# Side-chain swaps in a minibinder against universal stress protein E

The target is universal stress protein E from Enterobacterales: MAMYQNMLVVIDPNQDDQPALRRAVYLHQRIGGKIKAFLPIYDFSYEMTTLLSPDERTAMRQGVISQRTAWIHEQAKYYLNAGVPIEIKVVWHNRPFEAIIQEVISGGHDLVLKMAHQHDRLEAGDFYANGLASVTQMPKPGVDGERPVVAGRRQGAGGGESRQ

The starting minibinder is: MKKTVIIEEPDLEEKNVEFLKEVKKIDLENFSEEDLKEFGEKLQKIFSKKYKIELKYEKSPSGIPALIIQIKNEKGEIILKAIIFDNN

This is the structural model for those sequences.
Amino acid sequence: MAMYQNMLVVIDPNQDDQPALRRAVYLHQRIGGKIKAFLPIYDFSYEMTTLLSPDERTAMRQGVISQRTAWIHEQAKYYLNAGVPIEIKVVWHNRPFEAIIQEVISGGHDLVLKMAHQHDRLEAGDFYANGLASVTQMPKPGVDGERPVVAGRRQGAGGGESRQ
Amino acid sequence: MKKTVIIEEPDLEEKNVEFLKEVKKIDLENFSEEDLKEFGEKLQKIFSKKYKIELKYEKSPSGIPALIIQIKNEKGEIILKAIIFDNN
Repeated sequence: MAMYQNMLVVIDPNQDDQPALRRAVYLHQRIGGKIKAFLPIYDFSYEMTTLLSPDERTAMRQGVISQRTAWIHEQAKYYLNAGVPIEIKVVWHNRPFEAIIQEVISGGHDLVLKMAHQHDRLEAGDFYANGLASVTQMPKPGVDGERPVVAGRRQGAGGGESRQ
Repeated sequence: MKKTVIIEEPDLEEKNVEFLKEVKKIDLENFSEEDLKEFGEKLQKIFSKKYKIELKYEKSPSGIPALIIQIKNEKGEIILKAIIFDNN
């Protein structure tokens, strides 16, 4: 099977048990492919404190990312020891659904496995507003200036109009 | 192919492989009401009659098609939700 070779597993930060990861490993055993265990995290209190300099805040973010990465590694350790190809990625992002969709695009994932909680179920509208359609309408990674070549260096009275 | 499949509540291990095989066959750009009915019948065969399968085909405001699949148990609880995009 040529599809489903690049799985994205969204890690649930609120529990050690990861049914979505277990499911991805099951699929890997049946159809092959690799797994990215992905966790977007954000802590509003860390971002709003006035007690830290910008450098201290950045260092604290990196510390939290490192701790969560190690925690995910612990949840995945038996799979990793068994040779399952799992990459772990933790990003600091205040909009978890947007982060998931951006990661799907940037990582080329064709299958996403996620647990749902009552408050965070994905809807089709999430993908229209923040997902593939919205990202396609915004500048793509590496191509943000590829609107029609600006004929906007114009001579004379025509008023150079760079539309904003 | 630029199809992305997102599965929430991925419970039914054996059925997930069969489900993904059927999803792989879909051409969302040319997905008729007949195709939707036929796909629903294939899913019903995979998941047995004790599960309720709900399908919705829709296009975004920019015209990108999506297929939304919900599989519910006898209590009406969602045991699998999938969203399938056709994207370039």

All structures here are predicted, and every binding outcome is computed from them rather than measured.

## The first strand and its flanking contacts

Round 1 combines V23Y and F85S in the binder. V23, in the first helix, only grazes target Y4, while F85, in the fourth strand, rests on target F127. Owing to these swaps, the modelled complex weakens greatly. No reliable pose emerges, so the loss of aromatic packing at position 85 is only a possible cause. The starting design remains the parent sequence, the best so far, on which further swaps are made.

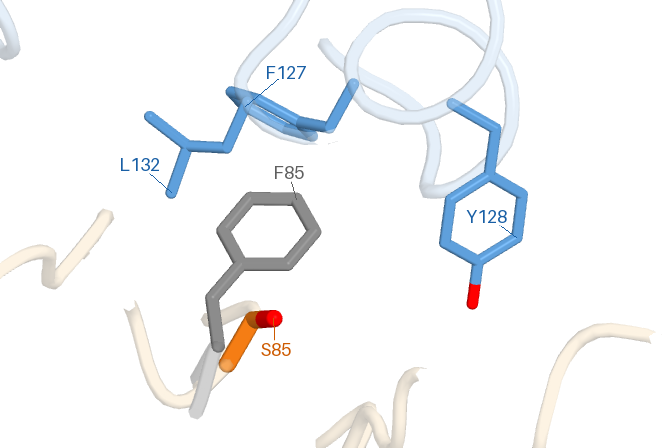
F85S near target F127, Y128 and L132, laid onto the earlier pose, with the old side chain gray, the new one orange and target residues blue. In every panel, a dashed line is a polar contact in that particular model; the text follows the consensus of the predictions, so the two can differ.

Round 2 pairs E9R with K81Y. E9, in the first strand, forms a backbone hydrogen bond with target K114 and a salt bridge with R121. K81, in the fourth, bonds to the target's L122 backbone and pairs with E123. With both applied, predicted binding is reduced. The pose shifts, R9 merely brushes target R23 and M115, and Y81 finds no steady partner. Removing two complementary charges probably contributes.

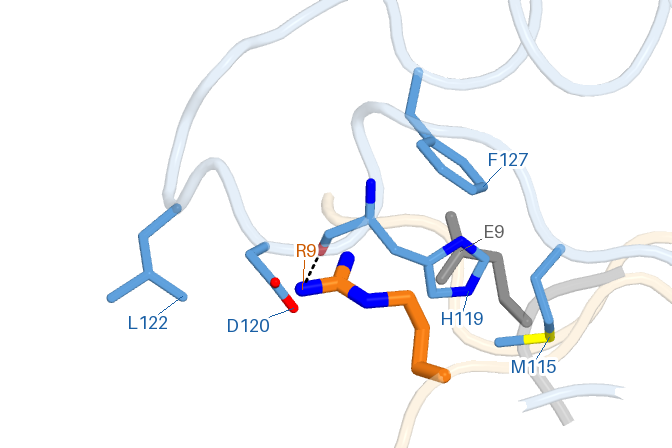
E9R near target M115, D120 and L122, with the old binder laid onto the new pose.

Round 3 replaces the same glutamate through E9W and adds L20I. Helical L20 lies against target Y4, L27 and L111, and its backbone bonds to Y4. Predicted affinity following these swaps turns out lower. W9 keeps the backbone bond but cannot form the salt bridge, and I20 reaches only L111. Both losses may matter.

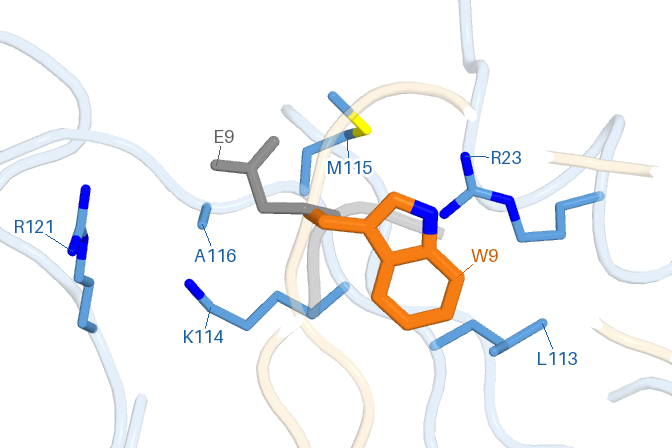
E9W beside target R23, K114 and R121.

Round 4 introduces E13R and E58A. Loop residue E13 touches target R23 and Y26, while E58, in the second strand, packs against and hydrogen-bonds to target Y128. With these swaps, the binder likely ranks below the parent sequence. In the shifted pose, R13 sits close to the like-charged R23, and A58 meets target V135 instead of Y128. Repulsion and a lost bond are both plausible costs.

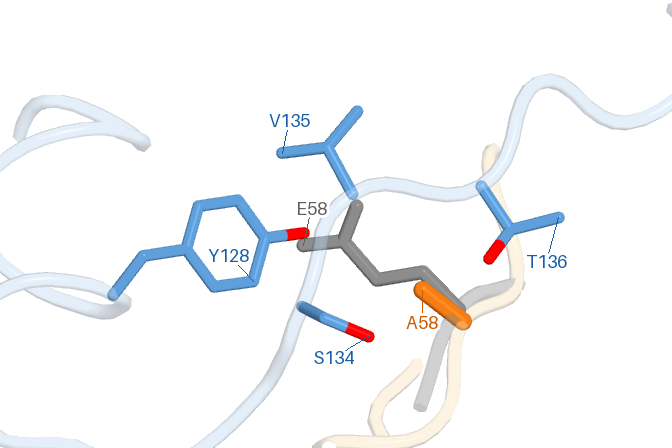
E58A near target Y128 and V135, with the old binder laid onto the new pose.

## The strand pairing and the surface around target Y128

Round 5 makes V5I and I6P in the first strand. V5 packs against target Y4 and L111 and pairs its backbone with D110 and V112, while I6 covers V112 and F127. Owing to these swaps, the computed complex weakens sharply. No dependable pose is found. Proline lacks an amide hydrogen and fits strands poorly, making it the likelier cause, although the swaps are not tested separately.

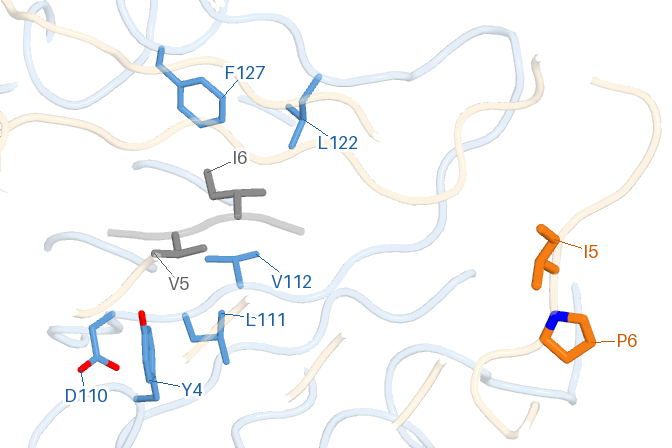
V5I and I6P near target Y4, L111, V112 and F127, laid onto the earlier pose.

Round 6 tries V17A and A66L. V17, in the first helix, contacts target R30, and A66, in the third strand, contacts target Y128. With the pair applied, binding is expected to be much reduced, and the starting design is still the parent sequence. The variant has no convincing pose. Leucine may be too long beside Y128, or alanine may leave the helix poorly supported.

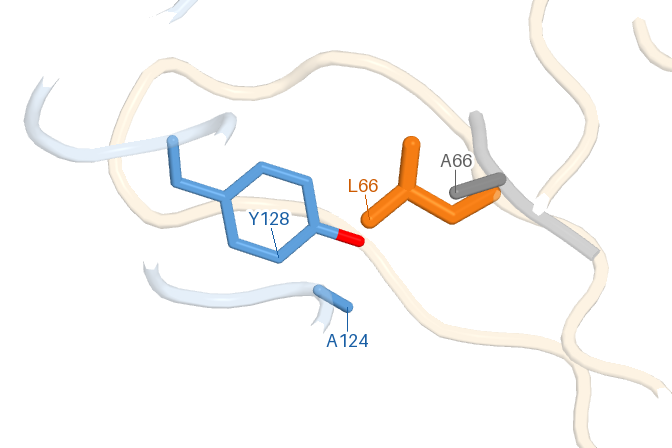
A66L near target A124 and Y128, laid onto the earlier pose.

## The ends of the first strand and the following loop

Round 7 brings E8Q and P10S. E8 forms salt bridges with target K114 and R121, packs against A116 and L122, and bonds to the L122 backbone. Loop residue P10 rests on target A20 and R23. Predicted affinity following these swaps turns out higher, and both enter the parent sequence. Q8 gives up the salt bridges but keeps the L122 bond and most of the packing, while S10 lightly touches target M115 and A116. These contacts do not explain the gain, though removing proline may let the loop settle differently.

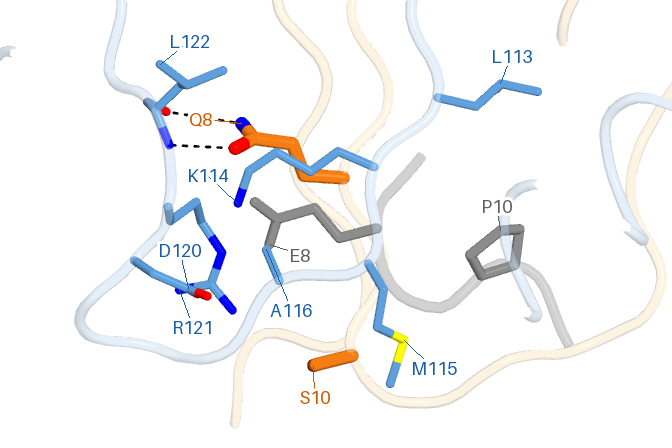
E8Q and P10S beside target K114, M115, A116, R121 and L122.

Round 8 alters the strand's other end with K3R and T4V. K3 now only skims target D110, and T4 packs against target L132. With these swaps, the binder likely ranks above the parent sequence and replaces it. R3 is as peripheral as the lysine, V4 grazes target V104, H109 and D110, and binder I64 takes up contact with L132. Valine's preference for strands may help, but the contacts offer no clear reason.

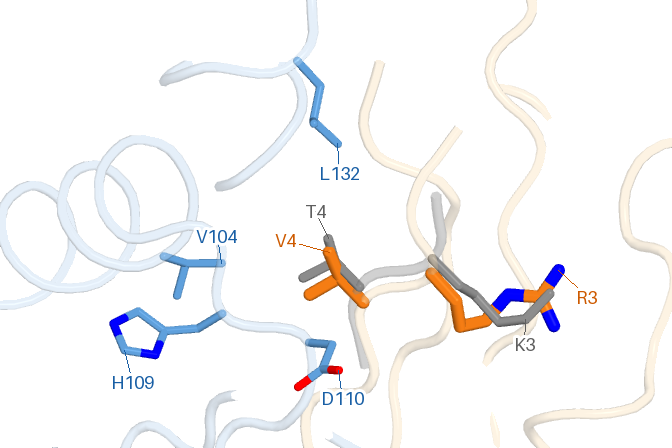
T4V and K3R near target V104, H109, D110 and L132.

Round 9 combines L12Y and A66V. Loop residue L12 lies against target R23 and M115, its backbone bonding to R23, while A66 now scarcely reaches target Y128. Owing to these swaps, the modelled complex strengthens, and both are carried forward. Y12 spreads across target P19, A20, R23 and M115 and hydrogen-bonds to the backbone of K114 and M115, a use of both ring and hydroxyl. V66 packs against Y128, perhaps supplying reach without leucine's length. Either swap could account for the gain.

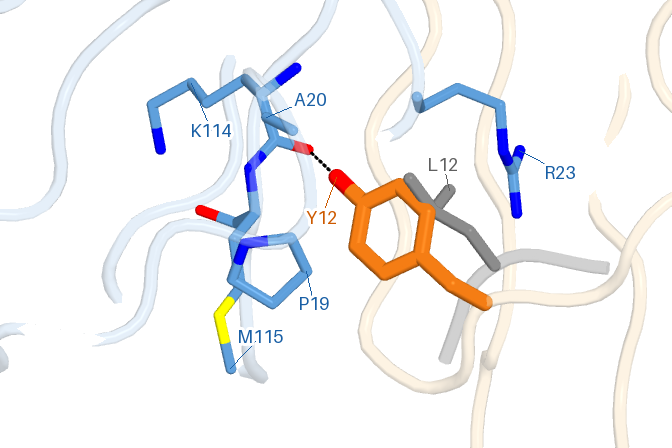
L12Y among target P19, A20, R23, K114 and M115.

## Contacts around target D110, R121 and R23

Round 10 makes K2R and V5M in the first strand. K2 bonds to the backbone of target G108 and touches D110, while V5 retains its original packing and backbone pairing. With these applied, predicted binding is greatly reduced. R2 hardly meets D110, and M5 moves onto target V112 and F127, losing valine's backbone bonds. The long, flexible methionine may hold the strand in place less well.

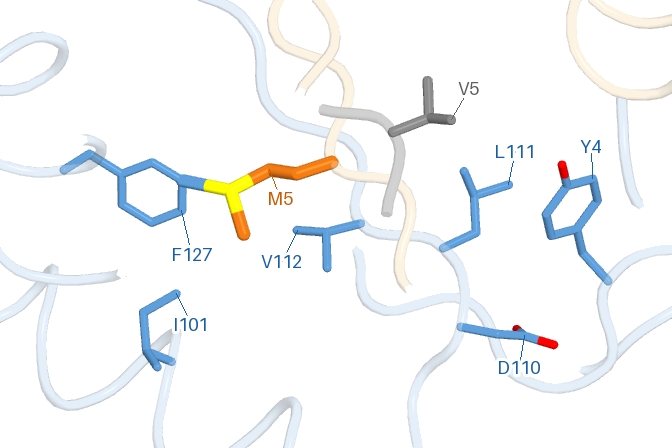
V5M near target Y4, L111, V112 and F127.

Round 11 pairs E58D with K81P. E58 still bonds to target Y128, and K81 lies against target R121 while pairing with E123. Computed affinity following these swaps turns out far lower. D58 has no stable contact, P81 touches target A124, and binder Q8 loses its bond to L122. Aspartate may be too short, while proline removes a charge and could distort the fourth strand.

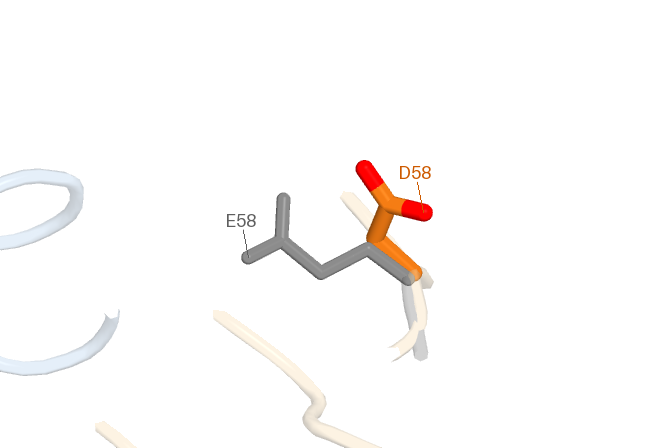
E58D, with the old binder laid onto the new pose and no target residue close enough to be drawn.

Round 12 introduces two aromatics, Q8W and L20Y. Q8 contacts target K114, R121 and L122, bonding to the last one's backbone, and L20 rests on target Y4, L27 and L111. With these swaps, the binder likely ranks below the parent sequence. W8 reaches target F97 but loses the L122 bond, whereas Y20 keeps leucine's contacts and adds a bond to target R23. Binder Y12 loses its hold on P19, A20 and K114, suggesting that the extra bulk displaces useful contacts.

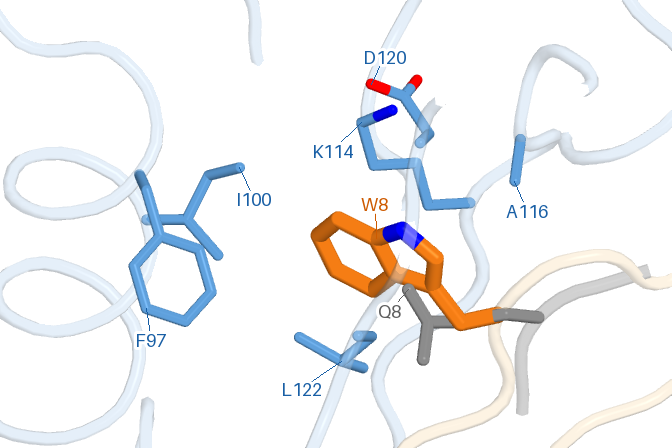
Q8W near target F97, K114, A116 and L122, with the old binder laid onto the new pose.

Round 13 combines the reversion Y12L with N16E. Y12 spans target P19, A20, R23 and M115, and helical N16 hydrogen-bonds to R23. Owing to these swaps, the predicted complex weakens. L12 only brushes R23. E16 forms a salt bridge with that arginine, but binder E9 switches from R23 to R121 and loses its backbone bond to A116. The result fits a useful role for tyrosine, without isolating it.

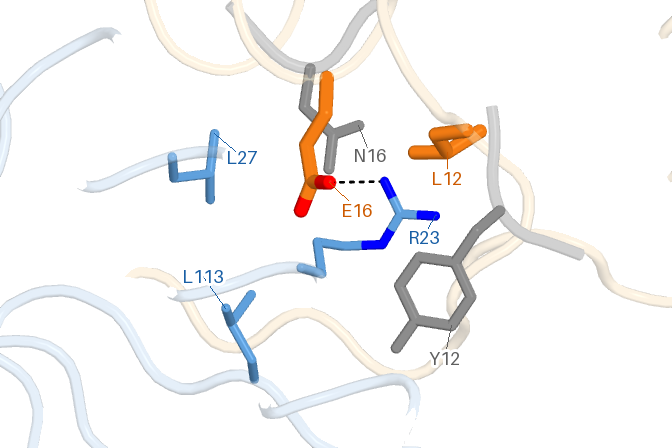
Y12L and N16E near target R23, L27 and L113, with the old binder laid onto the new pose.

## The margins of the binder's sheet

Round 14 tries V4R and E58S. V4 lightly touches target V104, H109 and D110, while E58 both packs against and bonds to target Y128. With these applied, binding is expected to be much reduced. R4 only skims D110, and S58 keeps the hydrogen bond without the packing. Binder I6 takes over V5's contacts with target Y4 and D110, which suggests that the first strand has slipped out of register.

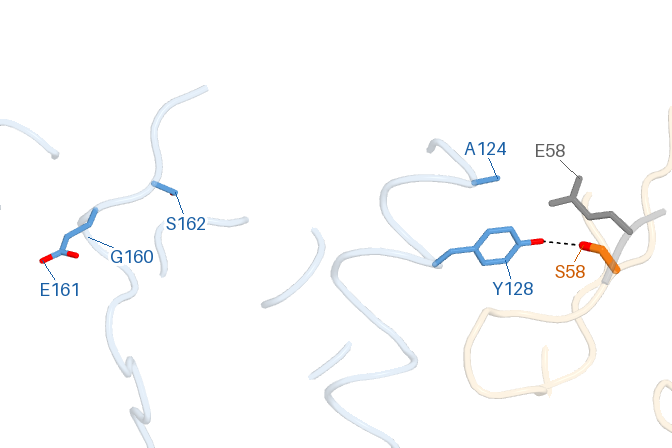
E58S near target A124 and Y128.

Round 15 makes K59H and N87V. K59, in the second strand, has no lasting target contact, and N87, in the fourth, just reaches target I105. Predicted affinity following these swaps turns out essentially unchanged, and neither is kept. H59 grazes target Y128 and V87 grazes I105 and L132, probably too lightly to matter.

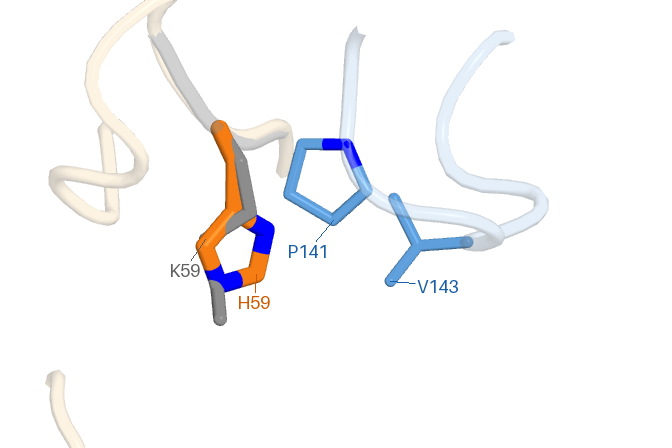
K59H near target P141 and V143, with the old binder laid onto the new pose.

## What the target asks of a binder

The best design comes from round 9 and carries K3R, T4V, E8Q, P10S, L12Y and A66V. Its interface is modelled with confidence, and it is predicted to bind far better than the start.

Its sequence is: MKRVVIIQESDYEEKNVEFLKEVKKIDLENFSEEDLKEFGEKLQKIFSKKYKIELKYEKSPSGIPVLIIQIKNEKGEIILKAIIFDNN

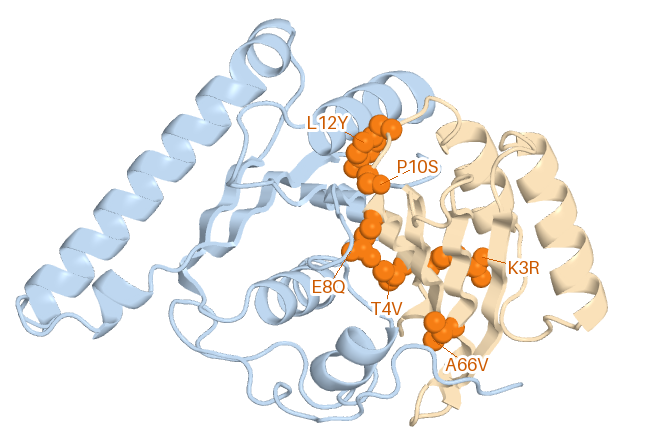
The final complex, with the target pale blue, the binder pale orange and side chains that differ from the start as orange spheres.

Because swaps come in pairs, individual preferences remain inferences. The predictions favor a first strand paired with the target backbone from D110 to A116, with branched hydrophobic residues at binder positions 4 to 7. They favor glutamine at 8 to bond with target L122, glutamate at 9 to meet a target arginine, and serine at 10. Tyrosine at 12 suits the site beside target A20 and M115, and leucine at 20 suits the patch of Y4, L27 and L111.

Across the sheet, the favored binder keeps glutamate at 58 and compact valine at 66 against target Y128, lysine at 81 opposite E123, and hydrophobic I83 and F85 over F127. The predictions discourage proline in the contacting strands, long side chains at 4 and 5, large aromatics at 8 and 9, a shortened side chain at 58, and positive charge beside target R23.